Nanobody design against a DUF6514 family protein

The target is a DUF6514 family protein from Oscillospiraceae: MRKRFIARASCCGRLVRYYLLVNAASGGSRMYGILIEGGGSQEKIPAITPSRRRIQSLLEQLVQGCVTPVTVRDVVEDWLLM

The starting nanobody, numbered sequentially along its chain: QVQLVESGGGLVQPGGSLRLSCAASGFTISDASMYWVRQAPGKGPEWLSHMSAKSGSTKYTDSVKGRFTISRDNAKNTLYLQMNSLKPDDTAVYYCVALVYYDDPRFYWGQGTQVTVSS

This is the structural model for those sequences.
Amino acid sequence: MRKRFIARASCCGRLVRYYLLVNAASGGSRMYGILIEGGGSQEKIPAITPSRRRIQSLLEQLVQGCVTPVTVRDVVEDWLLM
Amino acid sequence: QVQLVESGGGLVQPGGSLRLSCAASGFTISDASMYWVRQAPGKGPEWLSHMSAKSGSTKYTDSVKGRFTISRDNAKNTLYLQMNSLKPDDTAVYYCVALVYYDDPRFYWGQGTQVTVSS
């Protein structure tokens, strides 16, 4: 699994870093995930979607909204269900 | 067109309560992920609370857990934030935010409503 730095944002006076995770899933498709680090915590969600376009679009929204490790899993779960 | 309009902000003393409303149009709120986000002067946004689309399950950040309650009225297409035990640190512009999944997922933001907690 490789991580690619995407962006840094200042969120409520704390630095938050956003990464794209790139996985080669066994048996086939490349899968993409997200890693967010900030405030001494992190949230890692590997293998969310095979669509680079969709995950990049979501990441842009997460960065603009300064989404933190606390809430990102809920955002991703909702995003996948829709 | 997707539109979110917040109301209910104002000046309140510490320890007081306030209820924010967010009227949504252009989409059905039970089909979107709904959030309350606040931004204090000179700071980045803080995502306070989440209500998941279909299930309606809720989550909160630690700073507001136990004091704030997110709810919705699907018949009125309206989201609420009940804020109790308000503190000066709660002073901010409060935004209703929706992740709407039609076509590509997109966040839509309301205009915000000012909440000021001061004696």

All structures and binding effects here are computed, not measured.

1. Ser52Tyr in CDR2 and Pro105Glu in CDR3 edit the starting nanobody, which has no reliable pose to assign contacts from. Modelled with the target, the mutant seems a weaker binder. Its placement is also uncertain, so contacts cannot explain why.

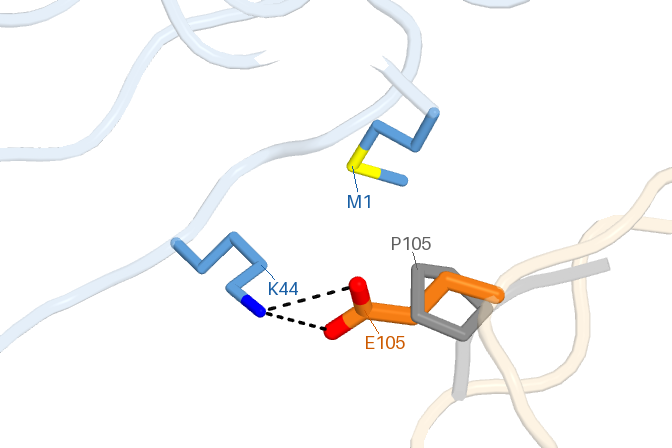
Pro105Glu near target Met1 and Lys44, with the old binder laid onto the new pose (old side chain gray, new orange, target residues blue). Here and below, any dashes link polar atoms that lie close in one sampled model; the discussion ignores those that don't recur across predictions.

2. Asp104Arg and Pro105Glu change neighboring CDR3 residues, neither with a known partner. The mutant shows reduced predicted binding and still no dependable pose. Both mutants so far share Glu105, though never alone.

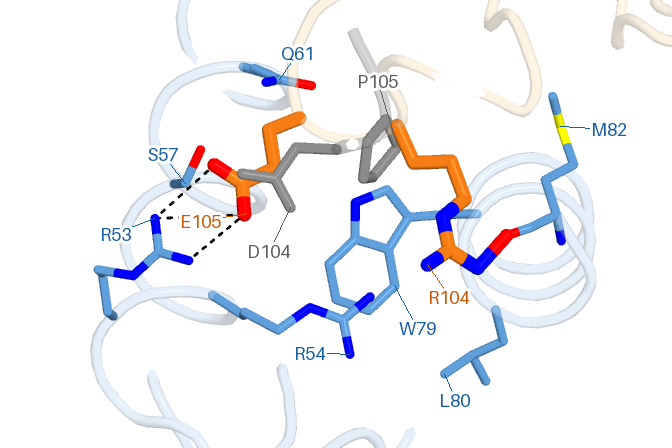
Asp104Arg and Pro105Glu near target Arg53, Arg54 and Trp79, with the old binder laid onto the new pose.

3. Ser52Val and Phe107Gly add a branched side chain to CDR2 and remove a ring from CDR3, again with no known contacts. The result is a looser predicted binder than the parent sequence. Docking remains unresolved, leaving the cause open.

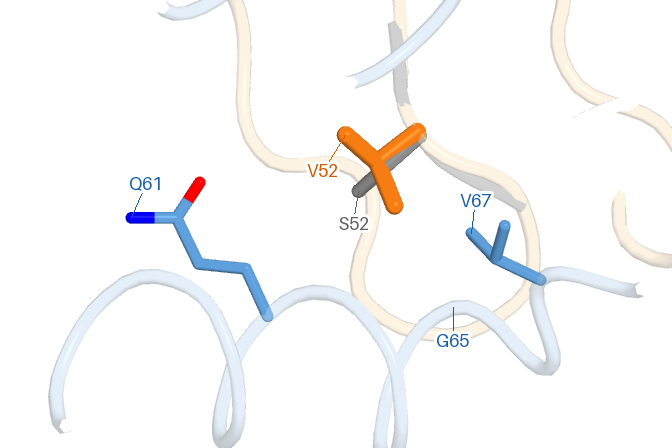
Ser52Val near target Gln61, Gly65 and Val67, with the old binder laid onto the new pose.

4. His50Met in CDR2 and Phe107Met in CDR3 replace two rings whose partners are unknown. In the model this mutant appears to bind more strongly, and it becomes the parent sequence. A credible pose emerges: Met50 rests against target Thr71, Asp74 and Val75, while Met107 touches target Gly65 and hydrogen-bonds through its backbone to target Gln61. Flexible, nonpolar methionines may help the surfaces fit, though either edit could be responsible.

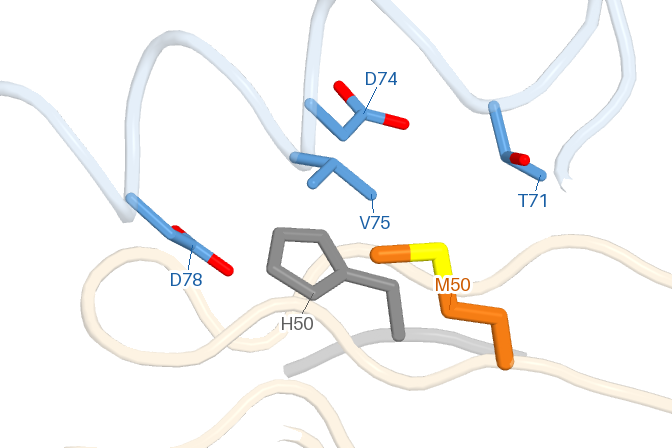
His50Met with target Thr71, Asp74, Val75 and Asp78.

5. Ala32Gly changes a CDR1 residue with no steady contact, and Tyr101Asp replaces a CDR3 ring lying against target Val75, Asp78, Trp79 and Met82. Predicted binding falls sharply. The pose becomes unreliable, perhaps because a carboxylate is unwelcome beside a greasy patch and the target's own Asp78. Glycine may also loosen CDR1.

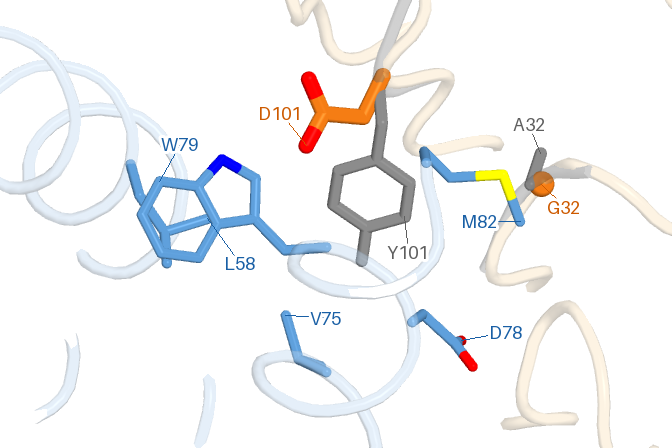
Tyr101Asp and Ala32Gly laid onto the earlier pose, near target Val75, Asp78, Trp79 and Met82.

6. This mutant combines Ser30Glu, Tyr35Gln, Ser52His and Tyr101Asn. In the parent sequence, Ser30 grazes target Met82, Tyr35 grazes target Val67 and Val75, Ser52 hardly reaches target Asp74 and Asp78, and Tyr101 covers the patch around target Trp79. The result is a much tighter predicted binder, and all four edits carry forward.

The pose shifts. His52 hydrogen-bonds to both target aspartates and touches target Glu77, Asn101 retains only target Met82, Gln35 brushes target Val75, and Glu30 has no steady partner. Binder Ser33 now meets target Asp78, and framework Pro45 forms a backbone hydrogen bond with target Cys12, while a few other contacts lapse. Histidine's reach and hydrogen bonding plausibly suit the acidic helix, but no edit is isolated.

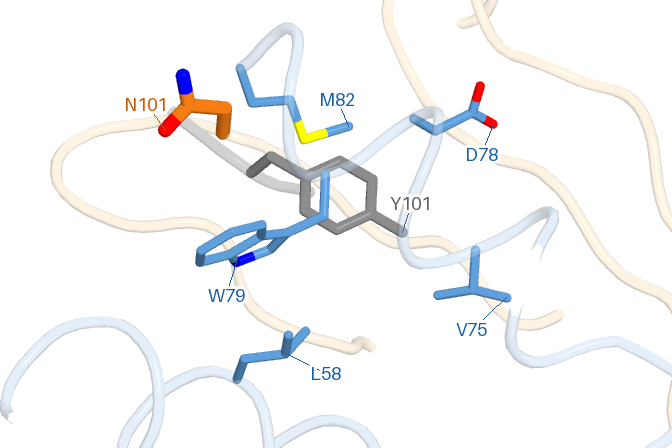
Tyr101Asn with target Val75, Asp78, Trp79 and Met82.

7. Next come Ala53Gly, Leu99Glu, Asn101Glu and Met107Phe. Ala53's backbone bonds to target Asp78, Leu99 sits against target Trp79 and Met82, Asn101 also touches that methionine, and Met107 contacts target Gln61 and Gly65. The modelled mutant seems a far weaker binder. It has no trustworthy pose, and the likeliest cause is two negative charges brought against a hydrophobic patch.

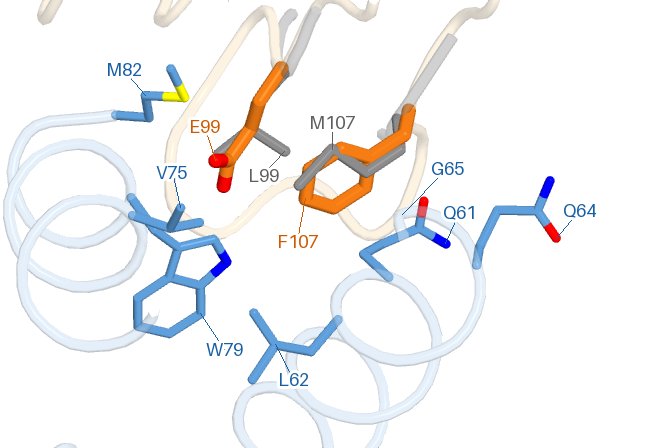
Met107Phe and Leu99Glu laid onto the earlier pose, near target Gln61, Gly65, Trp79 and Met82.

8. Leu99Val shortens the side chain on target Trp79 and Met82, and Asp104Glu lengthens one that hydrogen-bonds to target Ser57. The mutant shows greatly reduced predicted binding. Glu104 gains a salt bridge to target Arg53, but Val99 loses the tryptophan, and binder residues 106, 107 and 109 give up contacts along target Gln61 to Gly65. Valine may be too short to seat CDR3.

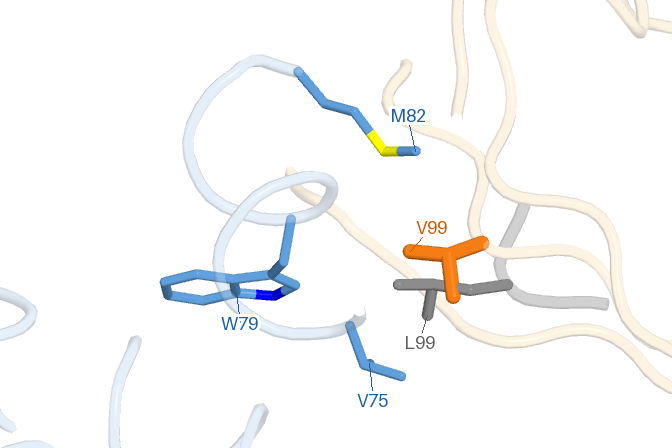
Leu99Val with target Val75, Trp79 and Met82.

9. Ser33Thr, Leu99Val, Asp104Pro and Arg106Ala alter residues that contact, respectively, target Asp78, the Trp79/Met82 pair, Ser57 and Gln61. The outcome is a much looser predicted binder than the parent sequence. Thr33 keeps its hydrogen bond, but the pose moves: Val99 lands on target Val75, Pro104 touches target Ser57 without bonding to it, Ala106 scarcely reaches target Gln61, and Pro45 loses its backbone bond. Valine again misses the tryptophan, which may contribute.

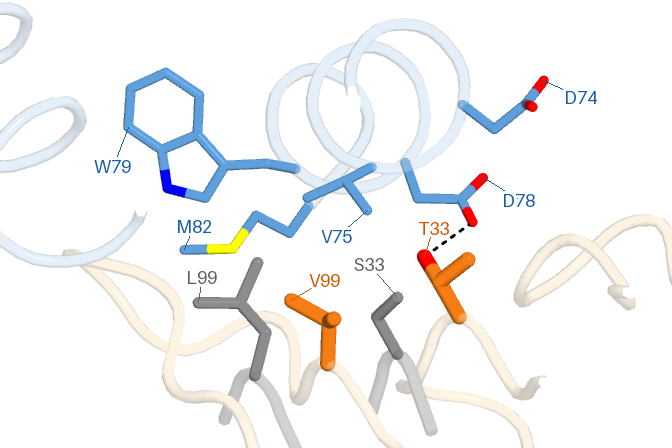
Ser33Thr and Leu99Val with target Val75, Asp78, Trp79 and Met82.

10. Ser33Gly removes a hydroxyl from the residue bonded to target Asp78, and Leu99Met changes the partner of target Trp79 and Met82. This mutant models as a weaker binder. Met99 spreads onto target Val75 and Asp78 too, but Gly33 makes no hydrogen bond, and binder Trp109 loses its bond to the backbone of target Gln64. Broader packing apparently cannot make up for those losses.

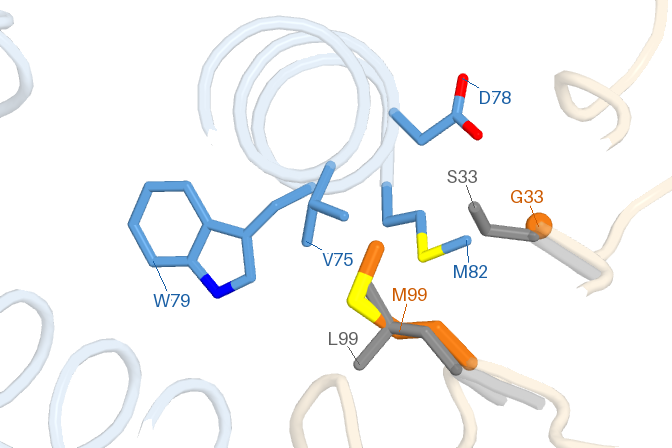
Leu99Met and Ser33Gly with target Val75, Asp78, Trp79 and Met82.

11. Asp31Ile changes a residue that skims target Met82, and Ala53Arg enlarges one whose backbone bonds to target Asp78. Computed binding drops steeply. Ile31 adds little, while Arg53 keeps the bond, packs against target Asp78, Leu81 and Met82, and bonds to that leucine's backbone. Meanwhile, binder residues 106, 107 and 109 lose contacts, suggesting that gains at one edge may pull the other away.

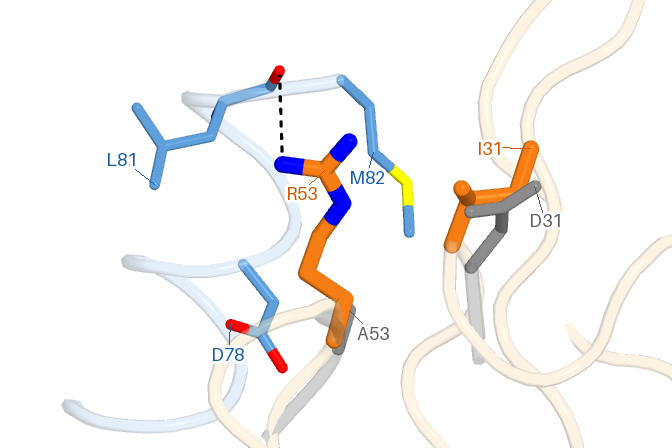
Ala53Arg and Asp31Ile with target Asp78, Leu81 and Met82.

12. The edits are Ser33Lys, Lys59Arg, Leu99Tyr and Arg106Tyr. Ser33 bonds to target Asp78, while Lys59 forms a salt bridge with target Asp74 and bonds to the backbone of target Val70. Leu99 meets target Trp79 and Met82, and Arg106 meets target Gln61. The result is predicted to bind far more loosely than the parent sequence. No convincing pose remains, possibly because bulkier residues at 33 and 99 crowd the helix.

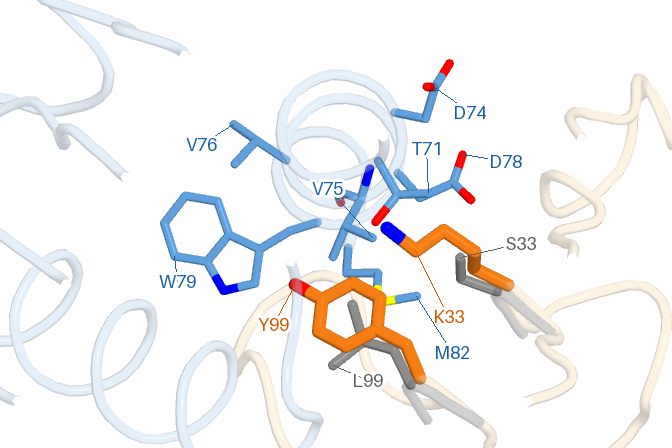
Ser33Lys and Leu99Tyr laid onto the earlier pose, near target Asp74, Asp78, Trp79 and Met82.

13. Met50Asp and Asn101Lys put charges on residues that lie against target Asp74 and Met82, respectively. In the model, the mutant seems a much weaker binder. Its placement is uncertain, but Asp50 would probably repel the target aspartate, and Lys101 would bring charge to a nonpolar spot.

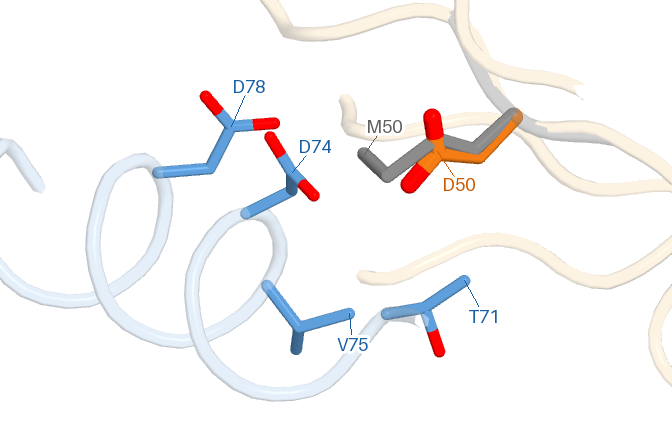
Met50Asp laid onto the earlier pose, near target Thr71, Asp74, Val75 and Asp78.

14. His52Ser restores the starting residue where histidine bridges target Asp74 and Asp78, and Leu99His replaces the leucine on target Trp79 and Met82. The mutant shows far poorer predicted binding and cannot be docked reliably. Serine is probably too short to span both aspartates, and histidine may be too polar for the leucine's site.

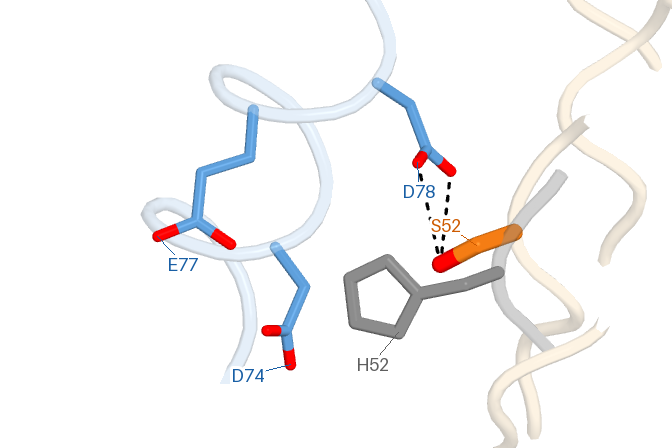
His52Ser with target Asp74, Glu77 and Asp78.

15. Pro105Ile changes a residue on target Trp79 and Met82, and Met107Phe restores the starting residue where methionine contacts target Gln61 and Gly65. The result is a tighter predicted binder and becomes the parent sequence. Ile105 keeps proline's partners, while Phe107 keeps the backbone bond and also reaches target Val67 and Val75. The ring plausibly fills that hydrophobic surface better, though isoleucine may contribute. This also suggests that Phe107 was not the problem in mutant 7.

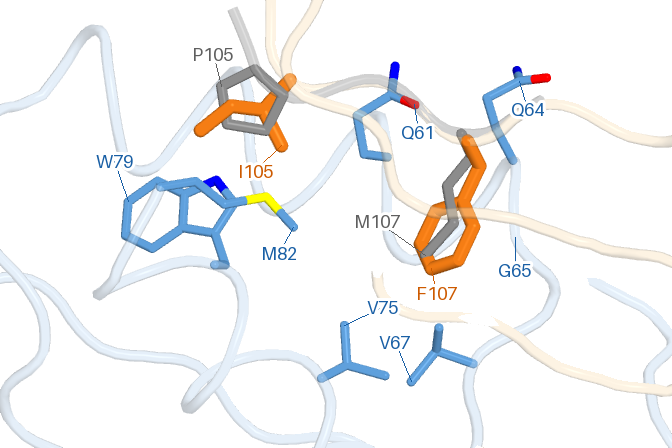
Met107Phe and Pro105Ile with target Gln61, Gly65, Val67, Val75, Trp79 and Met82.

16. Met51Lys changes a CDR2 residue that only brushes target Asp78, and Lys59Val replaces the link to target Asp74 and Val70. The modelled mutant appears much weaker as a binder. Lys51 finds no steady partner, Val59 makes neither polar interaction, and binder Trp47 leaves target Val70. Losing the salt bridge is a likely cost that Met50's new contact with target Val75 does not repay.

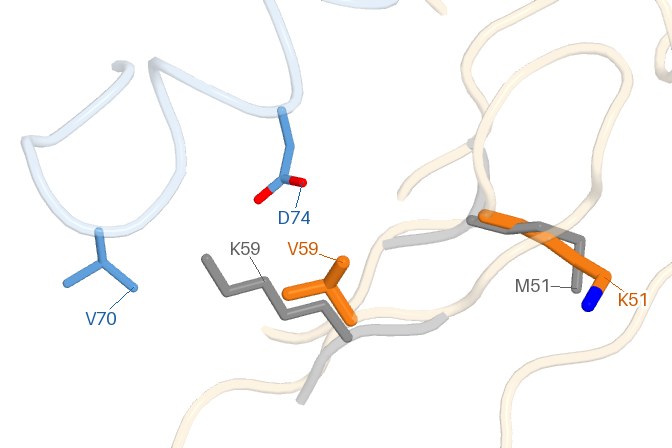
Lys59Val and Met51Lys with target Val70 and Asp74.

17. Met51Tyr and Lys59Tyr put rings at the same positions, one grazing target Asp78 and the other bonded to target Asp74 and Val70. Predicted binding is greatly reduced. Tyr51 makes no lasting contact, Tyr59 merely leans on target Thr71, and Trp109 loses its hydrogen bond. Packing seems a poor substitute for lysine's charge, although position 51 again changes alongside it.

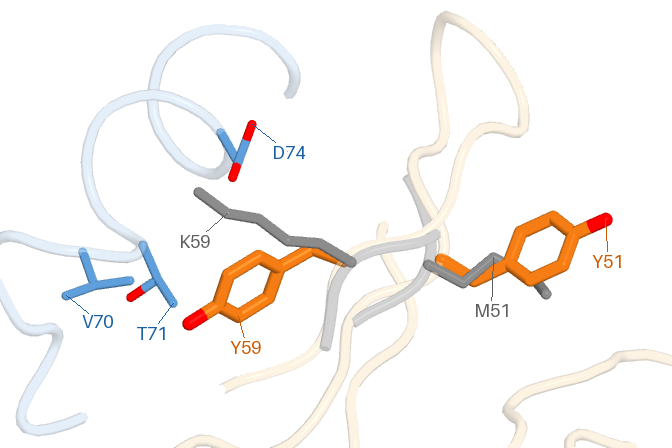
Lys59Tyr and Met51Tyr with target Val70, Thr71 and Asp74.

18. Ser33Trp and His52Tyr replace hydrogen-bond partners of target Asp78, while Asn101Phe and Ile105Val replace residues touching target Met82 and, for the isoleucine, Trp79. This is a far looser predicted binder than the parent sequence. The pose is no longer credible, perhaps because the larger rings cannot fit against the helix.

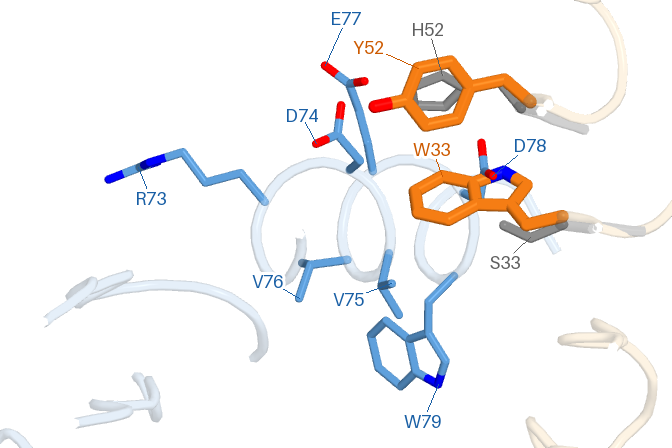
Ser33Trp and His52Tyr laid onto the earlier pose, near target Asp74, Glu77, Asp78 and Trp79.

19. Met51Ala trims a marginal contact with target Asp78, and Phe107Ser removes the ring on target Gln61, Gly65, Val67 and Val75. The mutant models as a much weaker binder, with no settled pose. Serine would leave the valines uncovered, and Met51 may also support the nanobody's own fold.

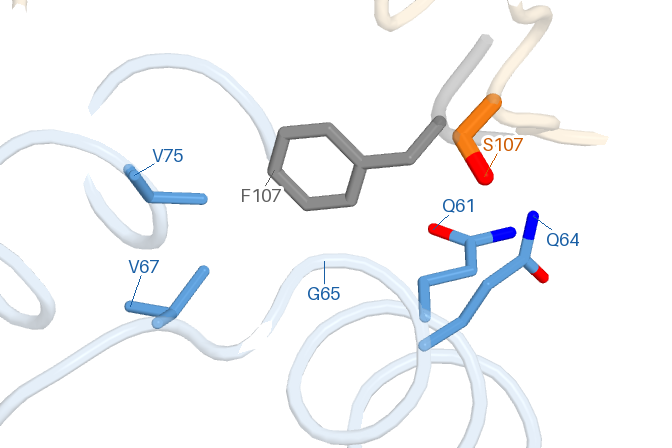
Phe107Ser with target Gln61, Gly65, Val67 and Val75.

The best design is mutant 15, which carries Ser30Glu, Tyr35Gln, His50Met, Ser52His, Tyr101Asn and Pro105Ile. It has a confidently modelled interface and far better predicted binding than the start: QVQLVESGGGLVQPGGSLRLSCAASGFTIEDASMQWVRQAPGKGPEWLSMMHAKSGSTKYTDSVKGRFTISRDNAKNTLYLQMNSLKPDDTAVYYCVALVNYDDIRFYWGQGTQVTVSS

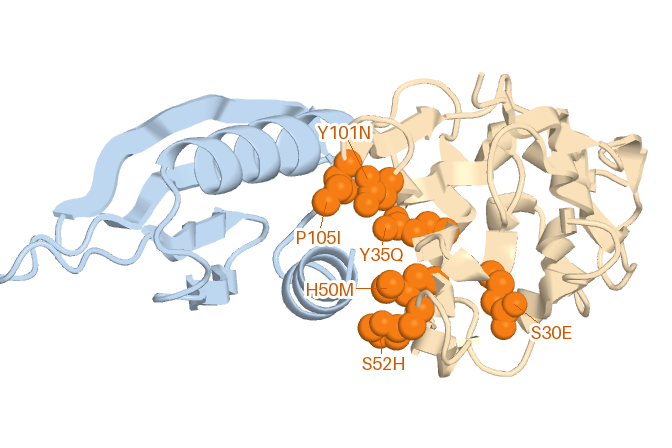
The final complex, with the target pale blue, the binder pale orange and side chains that differ from the start as orange spheres.

The predictions favor a binder that satisfies the target's Asp74 and Asp78 while covering the hydrophobic surface beside them. On the acidic side, that means a small hydrogen-bonding serine at binder position 33, histidine at 52, the backbone of Ala53, lysine at 59 and an uncharged methionine at 50. Against target Trp79 and Met82, they favor leucine at binder position 99 and isoleucine at 105, with neutral asparagine at 101. Binder Phe107 covers target Val67 and Val75, while framework Pro45, Trp47 and Trp109 extend the interface.

The predictions disfavor charge at binder positions 99 and 101, an acid at 50, bulk at 33, shortening Leu99, stripping the side chain from 107, and replacing Met51 or Lys59. Every mutant combines edits, so these preferences are inferences. Judge any new contact against the whole interface, since several mutants gain one locally, lose the grip around target Gln61 to Gly65, and are predicted to bind worse.